The starting design was a helical minibinder of 93 residues, set against a helical face of the bacterial S23 ribosomal protein. The structures and binding effects described here were all computed, and none was measured.

Target sequence: MIDYRKYTVWQKSHQLVLEIYSLTAYFPESEKFNLVSQIKRAAVSIPTNIAEGCGRETQKELVRFLFISSGSAHELEYLLLLSKDLKYINQEKYEAASAKIIEIKKMLASLIRKINSTIH

Starting binder: DEFLEVMRDWIGVMTPEERRLAKEIMEEALRLAKESKSKAEFIKKAFELIDEWEERSRQAHAFLAIFMGFQGGDLEEIQERFREVLRLFREFE

Predicted complex (target, then binder):
């Protein structure tokens, strides 16, 4: 069993979730059950899929969940771009959040590649 | 091409049912790309499709999300990338 809390990528994604909740608090009330809900769900999915993969018995299952986590990071990145284009966040806030998502995506890709090499 | 290697590796770790569903969402997304009048229209519809599929298959929804994250070309280039990925599924049949 792997303690997911020891993975740097999990730690960074957990912190990103907290920042996303803070960031979306300023969105219009009309988006509370629409865009805000989608953004929060995508953000939370990143660390939760890492954690779920760490609870699995095989490296193949871990990789499968890390791919799902990576997909959620890509979805979140798009939703933040949309939020910027709709003027709900400014360019500076978008760039800051995007940079953290990009780092997480790179860490997930590196981790997936490392684990995949041990499966084959 | 690093993108195609990533997608091939992912297909390789899927179950047969997951591969079937991932292929299905990709085929539907290709249809959306062919029907859309602009890249912006397509991107919006593709992310709606991704969201709709989350309950049906977490693997398939994530597969399309990663595909969309790698696309920088115009709509015609995106359609060809869909065809390239769809051809990869034949390696596992």
């Amino acid at each position: 069993m792997i303690d997911y809390r020891k993975y740097t990528v999990w730690q960074k994604s957990h912190q990103l979730v907290l920042e996303i909740y803070s960031l979306t608090a300023y969105f219009p009330e009309s988006e509370k059950f629409n865009l805000v809900s989608q953004i929060k769900r995508a953000a939370v999915s990143i660390p939760t899929n890492i954690a779920e993969g760490c609870g699995r018995e095989t490296q193949k299952e871990l990789v499968r969940f890390l791919f799902i986590s990576s997909g959620s990071a890509h979805e979140l990145e798009y939703l933040l771009l949309l939020s910027k284009d709709l003027k709900y966040i400014n360019q500076e806030k978008y760039e800051a959040a995007s940079a953290k998502i990009i780092e997480i995506k790179k860490m997930l890709a590196s981790l997936i590649r490392k684990i995949n090499s041990t499966i084959h | 091409d690093e993108f195609l290697e990533v997608m091939r590796d992912w297909i390789g770790v899927m179950t047969p049912e997951e591969r079937r569903l991932a292929k299905e969402i990709m085929e539907e997304a290709l249809r959306l790309a062919k029907e859309s009048k602009s890249k912006a229209e397509f991107i919006k519809k593709a992310f709606e499709l991704i969201d709709e599929w989350e309950e049906r298959s977490r693997q398939a929804h994530a597969f399309l999300a990663i595909f969309m994250g790698f696309q920088g070309g115009d709509l015609e280039e995106i359609q060809e990338r869909f065809r390239e990925v769809l051809r990869l599924f034949r390696e596992f049949e």

Binder helix 4 ran through the middle of the site. Its R58, Q59 and A62 gathered around target I68, while A65 and I66 covered target G71, with I66 also reaching target S70 and H74. Q59 formed a hydrogen bond to the backbone of target R64. R58 formed a hydrogen bond to target N49 and a salt bridge with target E52, though it also lay near the positive target R56.

On one flank, binder helix 1 laid W10 against target F67 and V13 against target K60, R64 and F67. Salt bridges joined binder E2 to target R113 and binder E18, in helix 2, to target R64. On the other flank, helix 3 brought I43 and F47 onto target Y78, with F47 also touching target E75. Binder D51 and E54 paired with target R41, although D51 sat close to the like charge of target E75.

## Step 1: W10H and A65K

The substitutions W10H and A65K were predicted to be advantageous. In helix 1, the smaller histidine ring kept the contact with target F67. In helix 4, lysine still covered target G71 but also reached target E75, forming a salt bridge that alanine could not offer. Elsewhere, binder V13 gained a backbone hydrogen bond to target R64, binder Q59 settled against that arginine, and binder I66 met target F67, while the salt bridges of binder E2 and D51 were lost.

The new charge pair was a plausible source of the gain, but neither substitution was tried alone. Both were carried forward in the current lead.

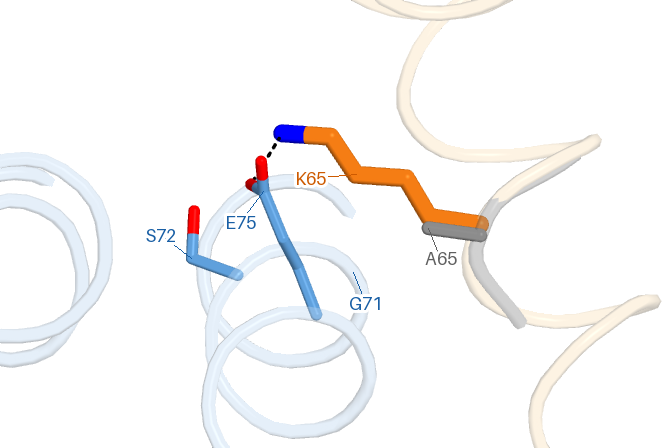
Binder A65K is shown beside target G71, S72 and E75, with the old side chain gray, the new one orange and target residues blue. Each close-up shows one of several predicted models, with close polar atoms joined by dashes; the text goes by what most predictions agree on, which may be fewer bonds.

## Step 2: H10W, E18D, Q59S and G69N

With H10W, E18D, Q59S and G69N, the design was predicted to bind far worse than the current lead. The short serine in helix 4 lost glutamine's hydrogen bond to the target R64 backbone and only grazed target R64 and I68. Binder V13 also lost its hydrogen bond to R64, and binder I43 left target Y78. D18 kept its salt bridge, W10 added target I68 and N69 met target H74, which suggested that these contacts could not offset a looser hold around R64.

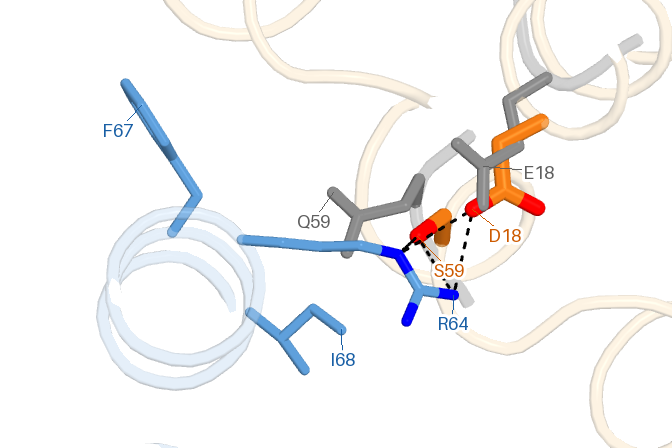
Binder Q59S and E18D are shown with target R64, F67 and I68.

## Step 3: D9F, H10I, T15G and I66L

Combining D9F, H10I, T15G and I66L was predicted to be severely damaging. In the current lead, binder H10 and I66 both leaned on target F67, while D9 and the loop residue T15 lay at the fringe of the site. The variant could not be placed reliably on the target, so its new contacts were unknown. Reshaping the side chains around F67 was one possible cause.

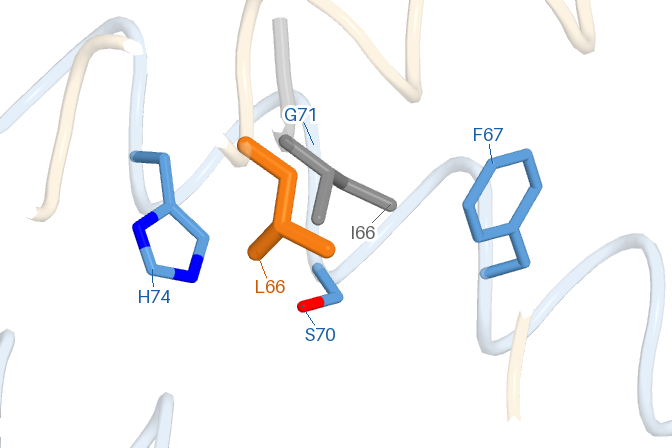
Binder I66L is shown with target F67, S70, G71 and H74.

## Step 4: I11L, Q59L and Q79I

The variant carrying I11L, Q59L and Q79I was predicted to bind worse. Binder positions 11 and 79, in helices 1 and 5, had no lasting contact with the target before or after. Leucine at 59 preserved the packing against target R64 and I68, but its side chain had no amide to bond to the R64 backbone. That loss was the likeliest explanation, although effects within the binder could not be excluded.

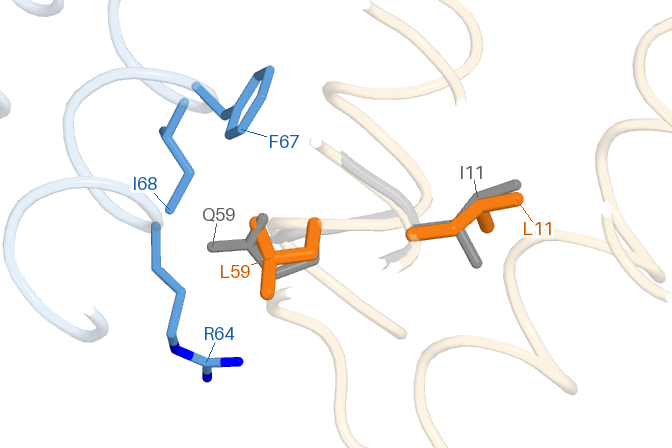
Binder Q59L and I11L are shown with target R64, F67 and I68.

## Step 5: V13W, F47L, A62M and F70Q

Together, V13W, F47L, A62M and F70Q were predicted to be highly damaging. They enlarged small binder side chains that had fitted against target R64 and I68, and removed aromatic rings that had rested on target Y78 and H74. No dependable bound arrangement emerged, so crowding and lost ring contacts remained conjectures.

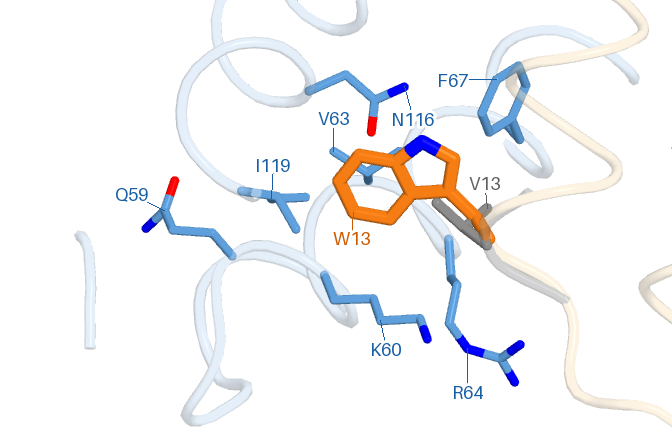
Binder V13W, with the variant laid onto the earlier design's pose, is shown among target Q59, K60, V63, R64, F67, N116 and I119.

## Step 6: T15Q, F47L, R58Q and Q59M

Much worse binding was predicted for T15Q, F47L, R58Q and Q59M. In helix 3, leucine failed to hold the contacts that F47 had made with target E75 and Y78. In helix 4, Q58 stayed on target I68 but gave up arginine's polar links to target N49 and E52. M59 added target F67 while losing the bond to the target R64 backbone, and Q15 stayed peripheral. Extra packing around F67 apparently did not repay losses spread across the site.

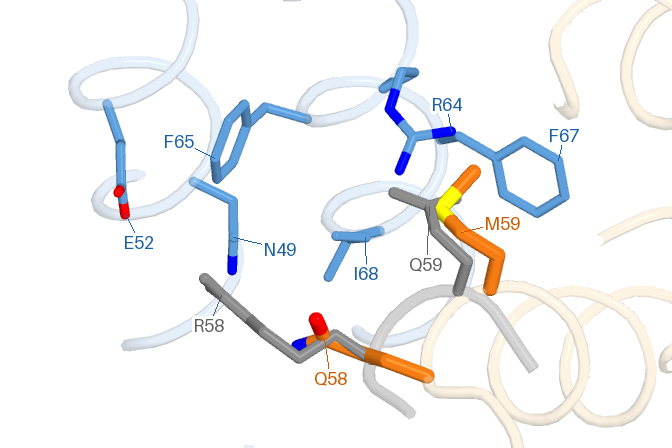
Binder Q59M and R58Q are shown with target N49, E52, R64, F65, F67 and I68.

## Step 7: K44A and Q59L

Pairing K44A with Q59L was predicted to be strongly damaging. Leucine touched target R64, F67 and I68 but again lacked the backbone hydrogen bond, and binder F70 slipped off target H74. Position 44 in helix 3 had no stable target contact in either form. The result strengthened the case for glutamine at 59, though the contacts did not clearly explain why the penalty exceeded that of step 4.

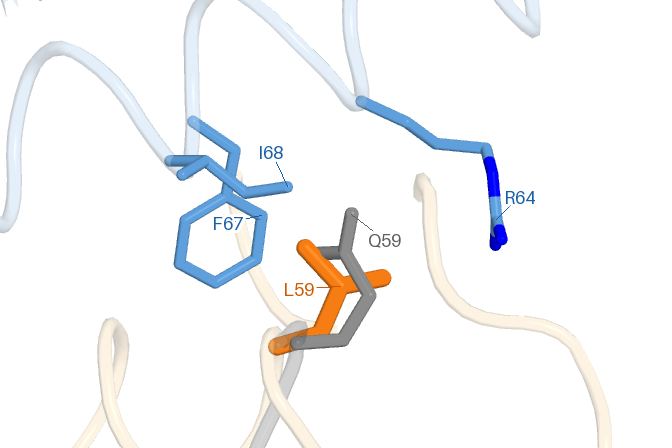
Binder Q59L is shown beside target R64, F67 and I68.

## Step 8: M14Y, F47S, D51T and K65V

A design with M14Y, F47S, D51T and K65V was predicted to bind far worse. Its position on the target was too uncertain for contacts to be read. Serine removed the ring that had covered target E75 and Y78, and valine removed the charge that had paired with E75. Any relief from dropping binder D51, an acid near E75, was apparently outweighed. Binder M14 had only brushed target R64.

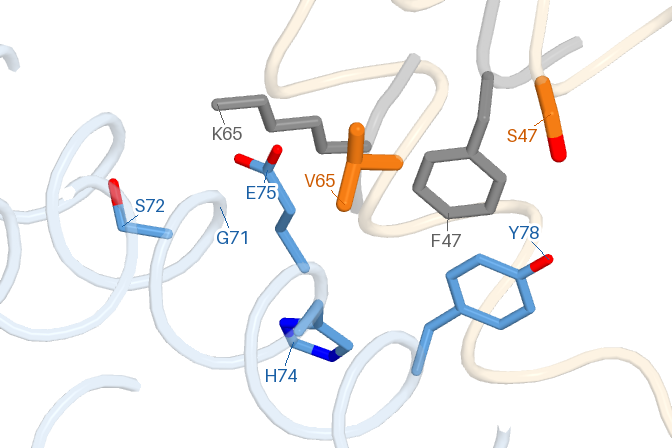
Binder K65V and F47S are shown with target G71, S72, H74, E75 and Y78.

## Step 9: H10L, R58Y, K65S and I66F

The set H10L, R58Y, K65S and I66F was predicted to be very damaging. It stripped helix 4 of the positive partners for target E52 and E75, and changed both side chains at binder 10 and 66 that had met target F67. Lost charge pairing or excess bulk over target G71 might have been responsible, but there was no trustworthy complex in which to check.

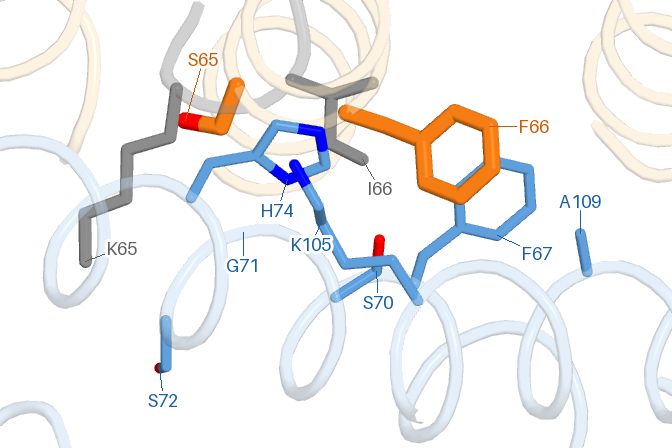
Binder I66F and K65S are shown with target F67, S70, G71, S72, H74, K105 and A109.

## Step 10: H10F, I50L and K65R

After H10F, I50L and K65R, the binder was predicted to bind much worse. Locally little changed: F10 met target F67, R65 kept the contact with target G71 and the salt bridge to target E75, and L50 stayed off the interface. However, the unchanged binder Q59 lost its hydrogen bond and packing with target R64. Modest substitutions may thus have disturbed that bond from a distance.

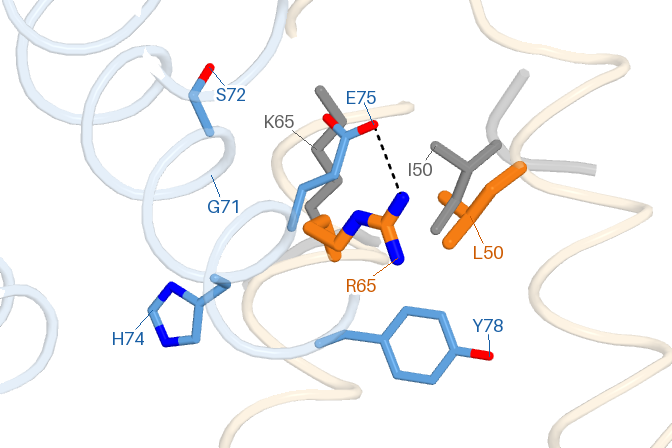
Binder K65R and I50L are shown with target G71, S72, H74, E75 and Y78.

## Step 11: D9A, E18R, K65M and F70L

Introducing D9A, E18R, K65M and F70L was predicted to be severely damaging. E18R put a positive charge where an acid had paired with target R64, and K65M kept a long side chain but removed the charge facing target E75. F70L also took away the ring beside target H74. Poorer charge matching was a reasonable inference, though the variant had no reliable placement to confirm it.

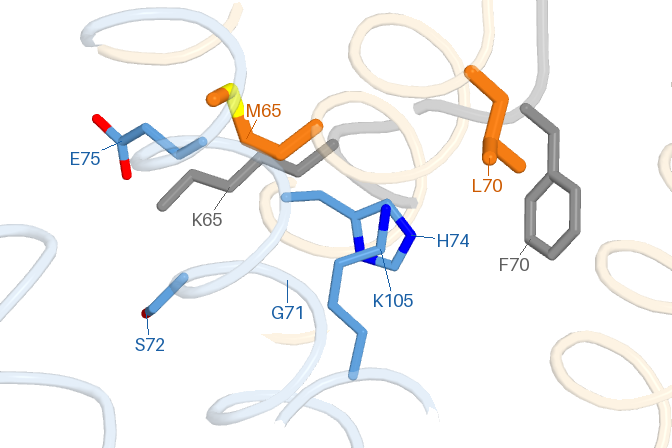
Binder K65M and F70L are shown with target G71, S72, H74, E75 and K105.

## Step 12: D9T, T15W, E18W and G69Y

The combination of D9T, T15W, E18W and G69Y was predicted to bind far worse. Binder D9, T15 and G69 had only skimmed the target, whereas E18 had made a salt bridge with target R64. Tryptophan could not replace that charge, and the large rings may have crowded the rim of the site. How the variant would sit remained unresolved.

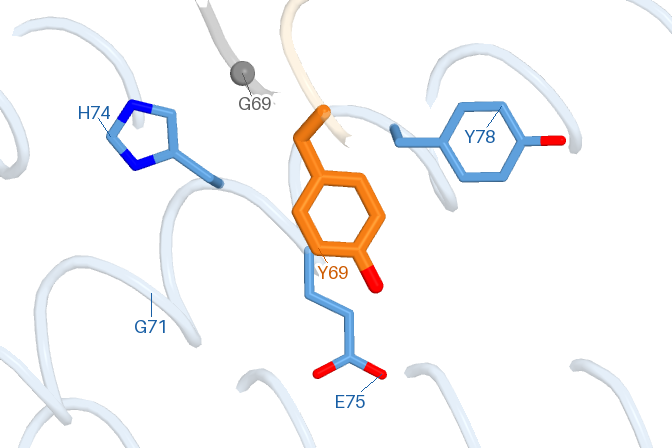
Binder G69Y is shown with target G71, H74, E75 and Y78.

## Step 13: K45R, E54R and H61E

With K45R, E54R and H61E, the design was predicted to bind better than the current lead, which still dated from step 1. None of these positions, in helices 3 and 4, had held a persistent target contact in that design. Afterwards the only new feature was binder R54 lying near target R41, a like-charge approach that would normally be unfavorable. The contacts did not explain the gain. All three substitutions passed into the current lead.

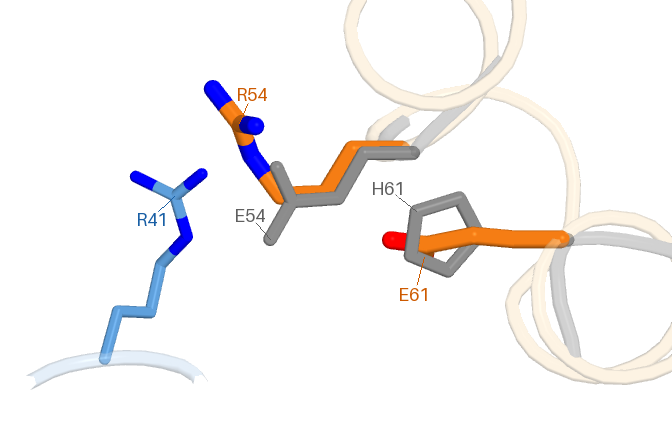
Binder E54R and H61E are shown with target R41.

## Step 14: F3L and V6T

The helix 1 substitutions F3L and V6T were predicted to be tolerated, leaving binding about the same. Position 3 stayed clear of the target, and threonine at 6 grazed target F67 much as the similarly shaped valine had. Binder R54 gained packing with target R41, while binder F70 lost it with target H74. The current lead was kept.

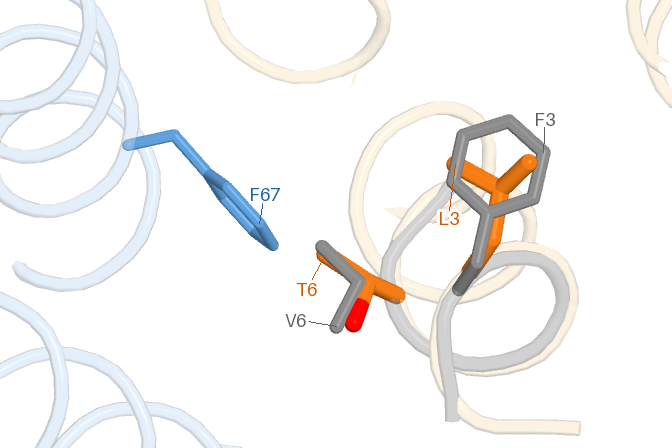
Binder V6T and F3L are shown with target F67.

## Step 15: F47Q and I66L

Worse binding was predicted for F47Q with I66L. Glutamine made a hydrogen bond to target E75 but gave up the ring's packing against E75 and target Y78. Leucine kept target F67, S70 and G71 but no longer reached target H74. Both changes reduced packing at this end of the site, and the new hydrogen bond seemed insufficient to compensate.

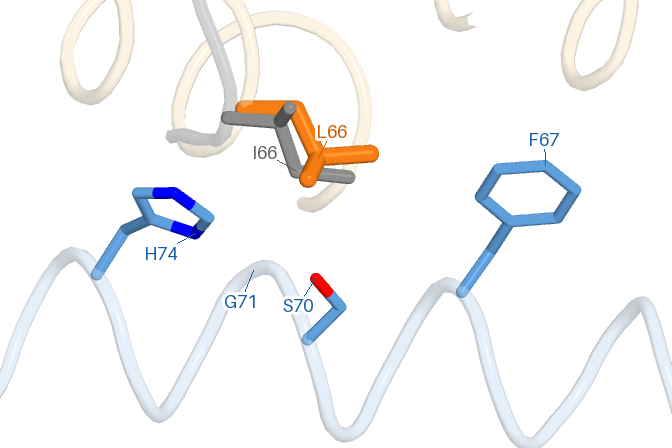
Binder I66L is shown beside target F67, S70, G71 and H74.

## Step 16: V6T, I50A, F70E and G72T

Together, V6T, I50A, F70E and G72T were predicted to be advantageous. In helix 4, glutamate lay against target H74 as phenylalanine had, and added a hydrogen bond to its polar ring. Binder F47 also gained contact with H74, while binder R58 lost its hydrogen bond to target N49. T6 remained marginal, and neither A50 nor the loop residue T72 engaged the target. A better fit around H74 was the natural inference, though F70E was not isolated. All four joined the current lead.

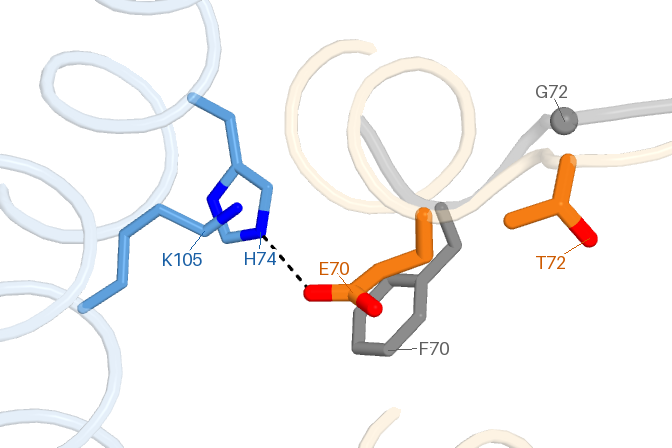
Binder F70E and G72T are shown with target H74 and K105.

## Step 17: E18D, A62Y and G69T

The variant with E18D, A62Y and G69T was predicted to bind far worse. The shorter aspartate lost the salt bridge to target R64, although it had kept it in step 2. Tyrosine spread from target I68 onto target G71 and S72, and T69 met target H74. Meanwhile binder F47, K65 and I66 lost their respective contacts with target H74, G71 and F67. The added bulk in helix 4 may have displaced neighbors that already fitted well, and the substitutions were not kept.

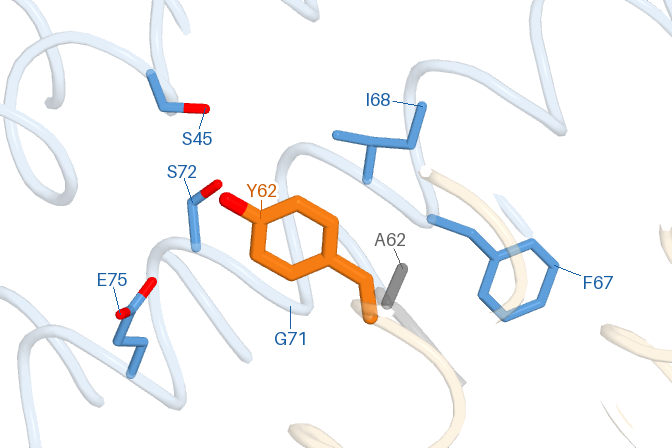
Binder A62Y is shown with target S45, F67, I68, G71, S72 and E75.

## The resulting design

The best design overall was that of step 16, carrying V6T, W10H, K45R, I50A, E54R, H61E, A65K, F70E and G72T. It was predicted to bind far better than the start, and its interface was modelled with confidence. In that complex, binder E2 and D51 again paired with target R113 and R41, while binder R58 retained only its packing against target I68.

Final binder: DEFLETMRDHIGVMTPEERRLAKEIMEEALRLAKESKSKAEFIKRAFELADEWRERSRQAEAFLKIFMGEQTGDLEEIQERFREVLRLFREFE

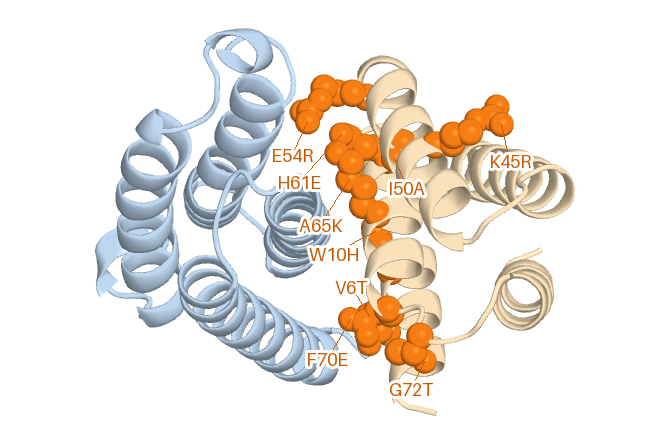
The whole final complex is shown with the target pale blue, the binder pale orange and side chains that differ from the start as orange spheres.

## What the predictions favored

The predictions favored close coverage of target F67, I68 and G71, supplied by a ring at binder 10, compact side chains at 13 and 62, and isoleucine at 66. They also favored phenylalanine at binder 47, alongside I43, against target Y78. Around this packing, the preferred polar partners were binder Q59 for the target R64 backbone, E18 for the R64 side chain, K65 for target E75 and E70 for target H74. Because substitutions always came in groups, each of these preferences remained an inference.

The changes to avoid were those that recurred in designs predicted to bind worse: losing the Q59 hydrogen bond, even in exchange for more hydrophobic contact, removing the F47 ring, dropping the charge at binder 18 or 65, and adding bulk at binder 62 or 69.